# Minibinder design against Mycoplasmopsis synoviae NifU

Target sequence, from the nitrogen fixation protein NifU: MLKVIMEFDKDKARKIIMDHYVNPRHFDKNILEKNVFYNNTCSDKLVVNATIEDKKLKDIKHYTQGCLICASSASIFIDQIQNKNLSEAFEINNLYKKLLDKNLLSDSELEKLGNLWVFFNTKNHFNRLQCALMISKYIEKLEDESK

Starting minibinder, 94 residues: NKEEEEEEEEEEREYEYLDDEDHEEILDMLEEFEKSFDSMSDEEQEEILDLMEKVMKKVMEHVKSHNSEFMKRLKRIHDRLKELYEKQKRRKRQ

The two are predicted to dock like this:
């Protein structure tokens, strides 16, 4: 059932990607450049700021200048982790990287990804893995700082 | 040297962030929305029309395209969008 739904959901994935590209969530064009990430293989720029209270991610904002995948993945990812614990964000990032590597995920793991499932087939149509992983750089920075 | 730095910054603001592959994928997605339009519910049609308009606007604002085939496809979809709006209006009135 889920496998059939995902096969038929390619158009739904494209709709979600385009929606986040043109209506980015938690986007701030005047964001303070405290956490800045670049992708040297394309001209992508990502800025992300968040308030962390009691190990929860609060009020995450971002700014992107970049390709379709960089902009949409940042928006979708940030929307998914808003108000979650750091440990949940780290788990979501690990599952996201597994998805991009074409690893099979359980139904419960896919549920945790929320709308990030839309990038399942991106590798077959885009050679844009680094664009999709820009937001992961921020999460990895947070994980390193929490050690 | 300050005037040279300011001119470089203005040129960077005009830098196009979408390459030819991004443009092709955007057009393919818009064309797929067009193909499936008639099978959508009235609510889905309203949502898709709004989305297509926003995508077209954003692409047109940031493209410095020299690819005449891309621009022909983009113009065709732009003209088609007007027809889809009118089609949706008639469908809702019935």
């Amino acid at each position: 059932m889920l496998k059939v739904i995902m096969e038929f959901d390619k158009d739904k994935a494209r709709k979600i990607i385009m929606d986040h590209y043109v209506n980015p969530r938690h986007f701030d064009k005047n964001i303070l450049e405290k956490n800045v990430f670049y992708n040297n293989t394309c001209s992508d720029k990502l800025v992300v700021n968040a308030t962390i209270e009691d190990k929860k991610l609060k009020d995450i904002k971002h700014y992107t200048q970049g390709c379709l995948i960089c902009a949409s993945s940042a928006s979708i990812f940030i929307d998914q982790i808003q108000n979650k614990n750091l440990s949940e964000a780290f788990e979501i990032n690990n599952l996201y990287k597994k998805l991009l590597d074409k690893n099979l995920l359980s139904d419960s793991e896919l549920e945790k990804l929320g709308n990030l499932w839309v990038f399942f087939n991106t590798k077959n149509h885009f050679n844009r893995l680094q664009c999709a992983l820009m937001i992961s750089k921020y999460i990895e920075k947070l994980e390193d700082e929490s050690k | 040297n300050k005037e040279e730095e300011e001119e470089e910054e203005e040129e960077e603001r005009e830098y196009e962030y979408l390459d030819d592959e991004d443009h092709e994928e955007i057009l393919d997605m818009l064309e797929e929305f067009e193909k499936s339009f008639d099978s959508m519910s009235d609510e889905e049609q309203e949502e898709i029309l709004d989305l297509m308009e926003k995508v077209m606007k954003k692409v047109m604002e940031h493209v410095k395209s020299h690819n005449s085939e891309f621009m022909k496809r983009l113009k065709r979809i732009h003209d088609r969008l007007k027809e889809l709006y009118e089609k949706q209006k008639r469908r809702k009135r019935q």

The site on NifU included a helical face running from Asp11 to Val22, with Met18 near its middle. Beside it lay the Cys42–Asp44 loop, the stretch from Gln65 to Ile69, and Arg128. The binder approached with its second and third helices and the loop preceding helix 2. All structures and binding effects described here were computed, and none was tested experimentally.

## D22F and E25L

The bottom line on D22F with E25L was essentially unchanged predicted binding. In binder helix 2, Asp22 had formed a salt bridge with target Arg128, while Glu25 had only grazed target Leu68. Phe22 spread over the target's Cys42, Cys67, Asn127, Arg128 and Cys131, and Leu25 met its Leu68, Ile69 and Arg128. The pose shifted, and the added nonpolar packing may merely have offset lost polar interactions. The starting design remained the current lead.

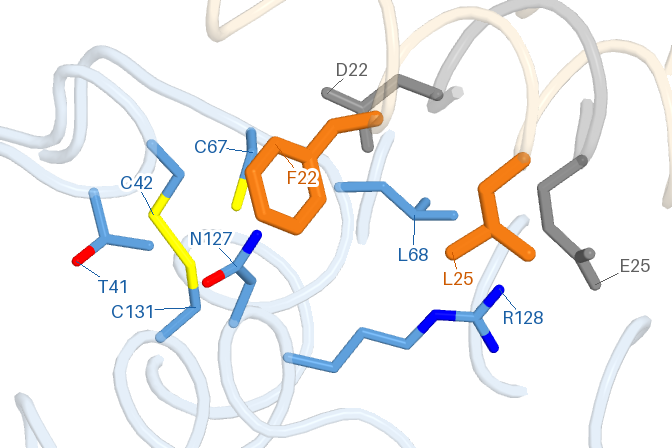
D22F and E25L near target Cys42, Cys67, Leu68 and Arg128, with old side chains gray, new ones orange and target residues blue. Each close-up shows one of several predicted models, with close polar atoms joined by dashes; the description keeps to bonds found in a majority of the models.

## I48Y and L51R

I48Y and L51R rendered the binder far less sticky toward the target in the prediction. In helix 3, Ile48 had rested against target Lys15, and Leu51 against target Lys15, Met18 and Asp19. The candidate could not be placed reliably, so its contacts were unknown. Added bulk or a positive charge beside Lys15 might have been responsible. Neither replacement was kept.

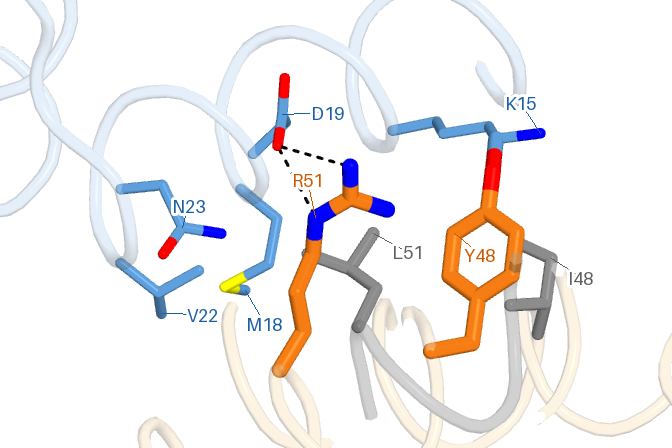
I48Y and L51R near target Lys15, Met18 and Asp19.

## I26T

Versus the current lead, the I26T variant was predicted to be much the stronger binder. Ile26, in helix 2, had contacted target Met18, whereas Thr26 lay against target Leu68 in a shifted pose. Binder Leu18, Glu25 and Met29 picked up target Gly66, Ile69 and Ile17 respectively, although Asp22 lost its salt bridge. The smaller, more polar side chain may have let the helix settle more favorably. This candidate became the current lead.

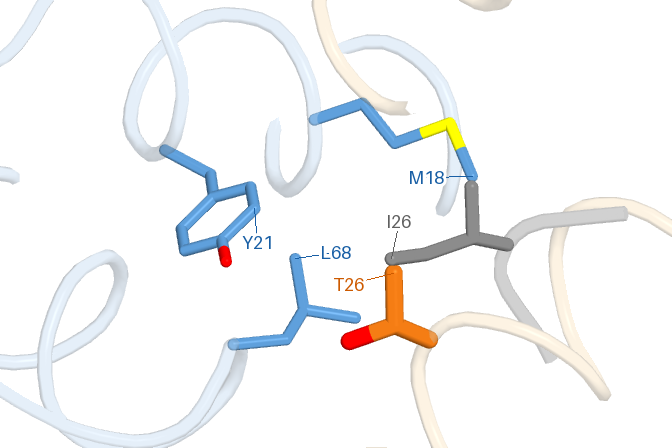
I26T near target Met18, Tyr21 and Leu68.

## D22Q and F33M

With D22Q and F33M in place in helix 2, predicted binding rose. Asp22 had by then only skirted the target's Cys42 loop, but the longer, neutral Gln22 hydrogen-bonded to target Asp44 and the backbone of Ser43. An amide plausibly suited that acidic neighborhood better than another negative charge. Met33 kept Phe33's contacts with target Arg14 and Met18 but dropped Lys15.

The pose moved again, bringing binder Met52 onto target Met18 and binder Tyr17 and Leu18 onto target Gln65, while Thr26 left Leu68. Neither replacement could be credited alone, and both were carried forward.

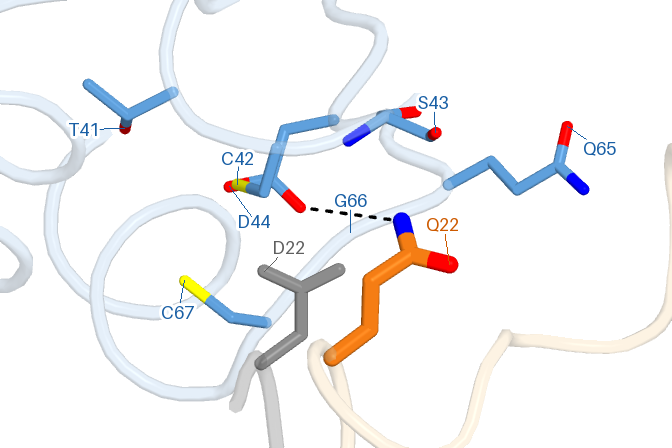
D22Q near target Cys42, Ser43 and Asp44.

## Y15Q

The Y15Q mutant looked like a wash for predicted binding. Neither tyrosine nor glutamine at this binder loop position held a lasting contact with the target, so the aromatic ring apparently had little to contribute. The current lead stood.

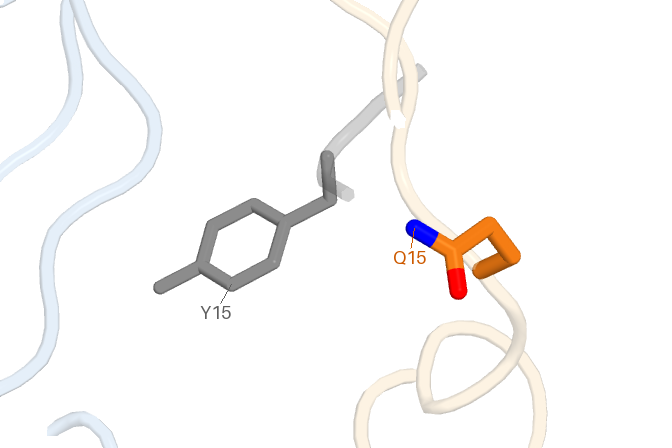
Y15Q, with the old binder laid onto the new pose and no target residue close enough to be drawn.

## E25M and L74I

For E25M with L74I, the verdict was little change in expected binding. Glu25, in helix 2, had leaned on target Arg128 and hydrogen-bonded to its backbone. Met25 exchanged that bond for broader packing across target Cys67, Ile69, Arg128 and Cys131, perhaps an even trade. Position 74, in helix 4, stayed clear of the target with either side chain. The pair was not adopted.

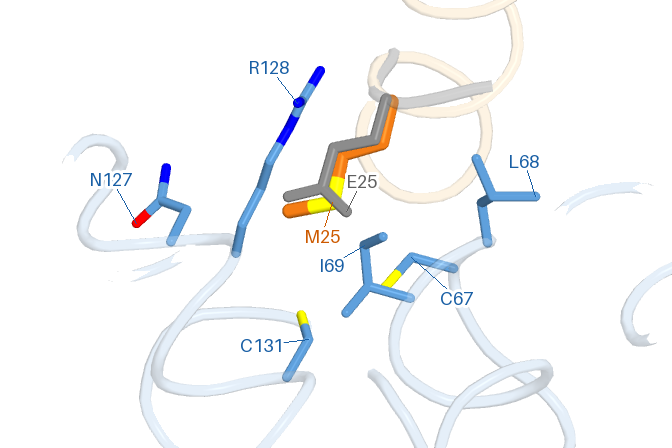
E25M near target Cys67, Ile69, Arg128 and Cys131.

## Y17M and S36H

Y17M and S36H made the modeled binder less sticky. The backbone of loop residue Tyr17 had hydrogen-bonded to target Gln65, but Met17 found no stable partner. In helix 2, the bulkier His36 touched target Asp11 without Ser36's hydrogen bond. Binder Leu18 also left target Gln65 and Gly66, suggesting that the loop had loosened, though either replacement could have caused the decline. Both were discarded.

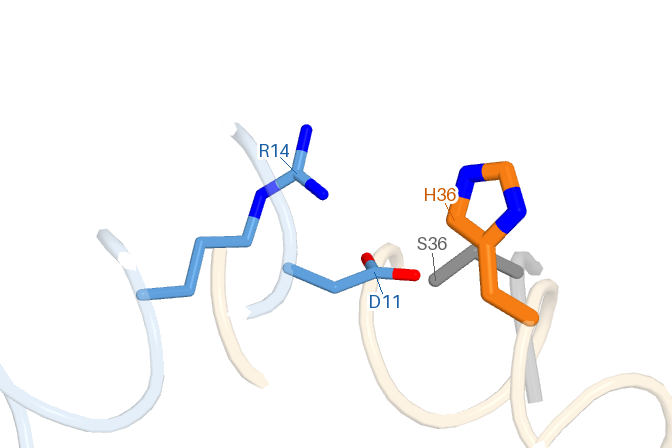
S36H near target Asp11 and Arg14.

## V59K

Against the current lead, V59K was predicted to be a far weaker binder. Val59, in helix 3, had made no consistent target contact, and Lys59 only brushed target Tyr21. Yet binder Tyr17 and Leu18 lost their hold on target Gln65 and Gly66, despite new hydrogen bonds elsewhere. The local contacts did not explain so large a drop, though a long, charged side chain may have disturbed the binder's own helix packing. Val59 was retained.

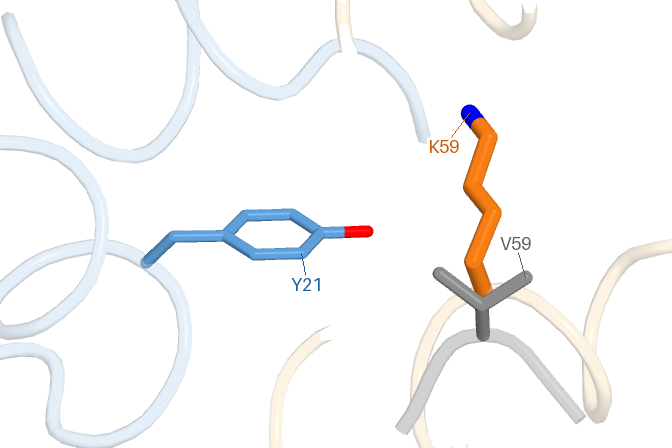
V59K near target Tyr21.

## Y15F and E47I

With Y15F and E47I introduced, computed binding stayed roughly level. Loop residue Phe15 just reached target Gln65, where Tyr15 had made no regular contact. In helix 3, Ile47 gave up Glu47's salt bridge with target Lys15, and the backbone hydrogen bond from binder Tyr17 also disappeared. Neither polar interaction therefore seemed indispensable. The current lead was unchanged.

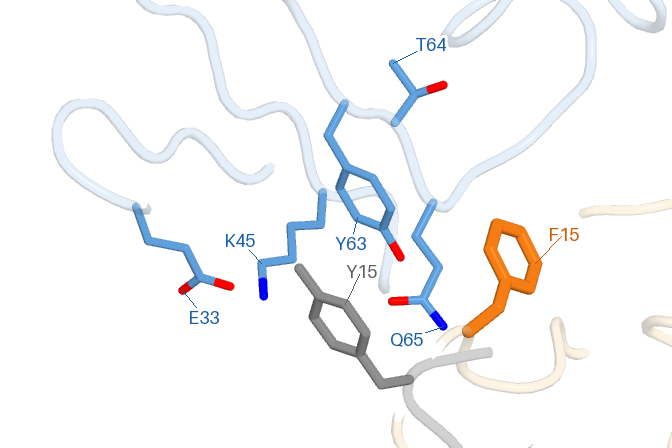
Y15F near target Tyr63, Thr64 and Gln65.

## L18Q and K54Q

The L18Q and K54Q mutant looked like a step backward in predicted affinity. Binder Leu18 had lain against target Gln65 and Gly66, while the polar Gln18 did not stay on the surface. Binder Gln22 also lost its hydrogen bond to target Asp44. In helix 3, Gln54 met target Val22 just as Lys54 had, making the loop replacement the likelier cause. Neither was kept.

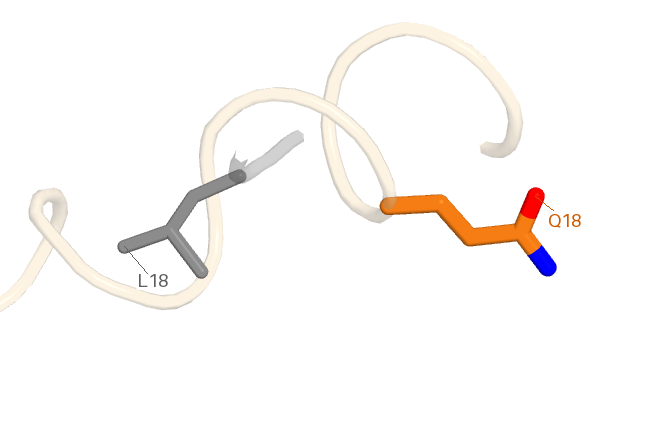
L18Q, with the old binder laid onto the new pose and no target residue near enough to be drawn.

## Q22K and L51M

The upshot of Q22K with L51M was much poorer predicted binding. In helix 2, Lys22 abandoned Gln22's hydrogen bonds to target Ser43 and Asp44 and lay against target Gly66 and Cys67, forming no salt bridge with the aspartate. In helix 3, Met51 kept Leu51's contacts and added target Met18. The pose shifted and binder Leu18 came away. Losing the amide's bonds was a plausible cause, but it was not isolated. The current lead stayed.

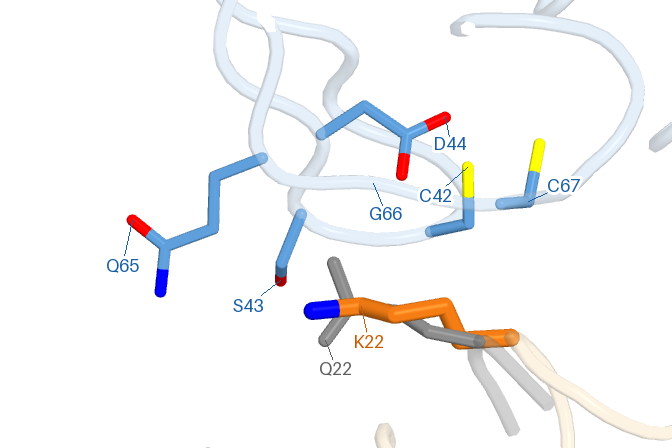
Q22K near target Ser43, Asp44, Gly66 and Cys67.

## L18D

L18D left the binder less sticky in the model. Asp18 lost the loop leucine's packing on target Gln65 and Gly66, and binder Gln22 again lost its bond to target Asp44. This lone replacement echoed the Gln18 candidate, suggesting that a nonpolar side chain here helped seat both the loop and the adjoining helix. Leu18 was retained.

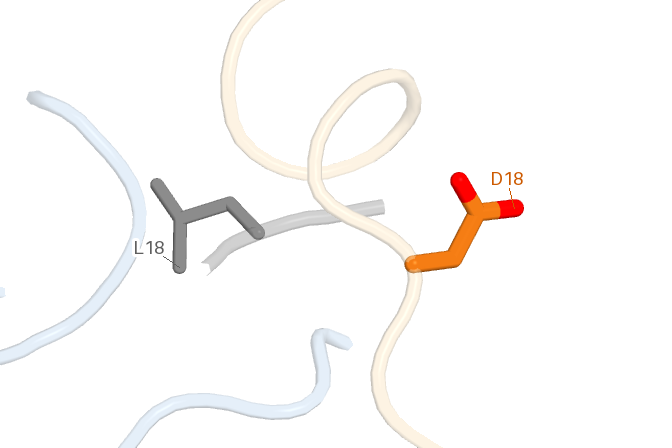
L18D, with the old binder laid onto the new pose and no target residue within drawing range.

## E32L and L51I

Compared with the current lead, the E32L and L51I variant was expected to bind about equally well. In helix 2, Leu32 still rested on target Arg14 but could not form Glu32's salt bridge. In helix 3, Ile51 preserved Leu51's contacts with target Lys15 and Asp19 and also reached Met18. A loss and a gain may have canceled, or both may have mattered little. The pair was set aside.

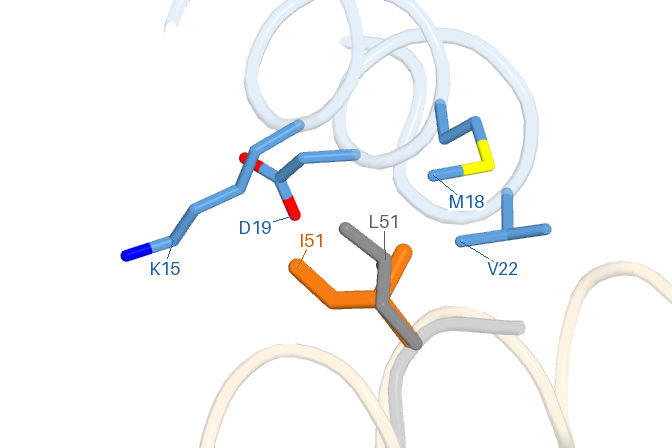
L51I near target Lys15, Met18, Asp19 and Val22.

## S36R and V55W

With S36R and V55W in place, predicted binding fell sharply. In helix 2, Arg36 turned Ser36's hydrogen bond with target Asp11 into a salt bridge. In helix 3, Trp55 met the same target residues as Val55, namely Met18, Tyr21 and Val22. The pose shifted, however, and binder Tyr17 and Leu18 detached. One or both larger side chains may have pushed the binder out of position. Both were dropped.

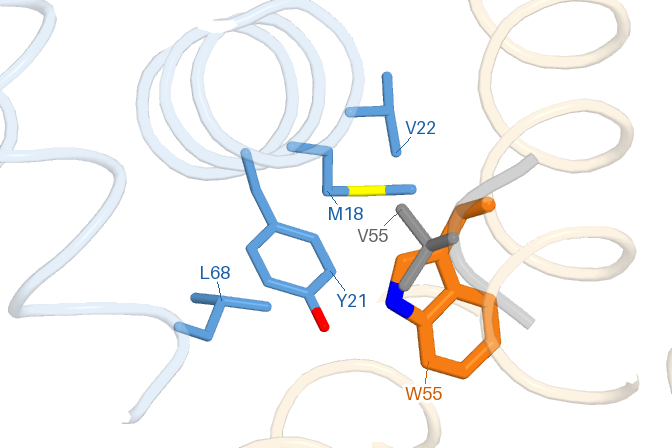
V55W near target Met18, Tyr21, Val22 and Leu68.

## E16Y and L51I

The E16Y and L51I mutant looked like an improvement in predicted binding. Loop residue Glu16 had hardly reached target Gln65, whereas Tyr16 packed against it as binder Tyr17 and Leu18 let go of that residue. Ile51, in helix 3, again added target Met18. A broad aromatic ring may have suited Gln65, but without either replacement tried alone, the gain belonged to the pair. Both were kept.

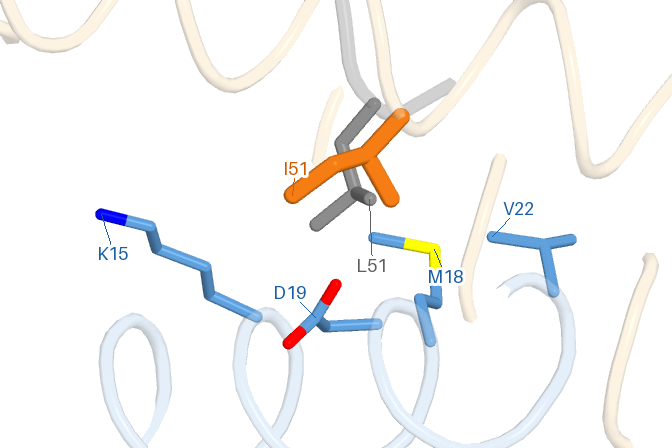
L51I beside target Lys15, Met18, Asp19 and Val22.

## Final design

The best design overall carried E16Y, D22Q, I26T, F33M and L51I. It had a confidently modeled interface and was predicted to bind far better than the starting design.

Final sequence: NKEEEEEEEEEEREYYYLDDEQHEETLDMLEEMEKSFDSMSDEEQEEILDIMEKVMKKVMEHVKSHNSEFMKRLKRIHDRLKELYEKQKRRKRQ

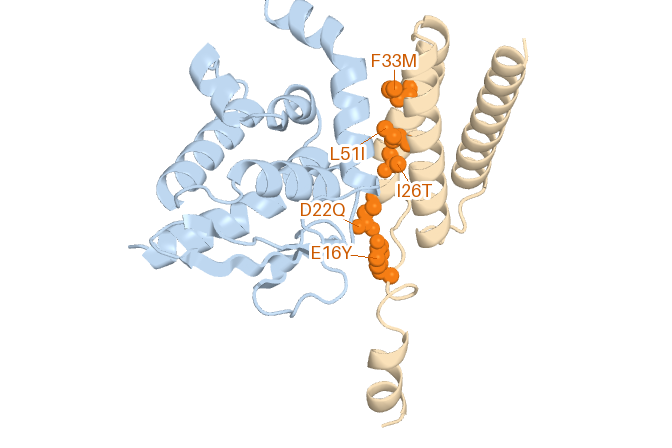
The whole final complex, with the target pale blue, the binder pale orange and side chains that differ from the start as orange spheres.

## What the predictions favored

The predictions favored moderately sized nonpolar side chains around target Met18, supplied by binder Met29, Met33, Ile51, Met52 and Val55. Binder Ile48, Lys54 and Lys58 extended the contact over the target's Lys15, Tyr21 and Val22. Threonine at binder position 26 gave the clearest single gain, apparently by changing the fit, since it ended with no lasting target contact.

At the other side of the site, the preferred design placed nonpolar Leu18 on target Gly66, aromatic Tyr16 on target Gln65, and the neutral amide of Gln22 against target Asp44. Binder Ser36 hydrogen-bonded to target Asp11. Acidic binder residues paired with the target's Arg14, Lys15 and Arg128, although candidates with nonpolar residues at 25, 32 or 47 held about level.

The predictions argued against polar or charged residues at binder position 18 and lysine at 59. With less certainty, because they came in pairs, they also disfavored Met17, Lys22, His36, Arg36, Tyr48, Arg51 and Trp55. Extra packing or a new salt bridge offered no predicted benefit in candidates where the binder's loop lost its seat on target Gln65 and Gly66.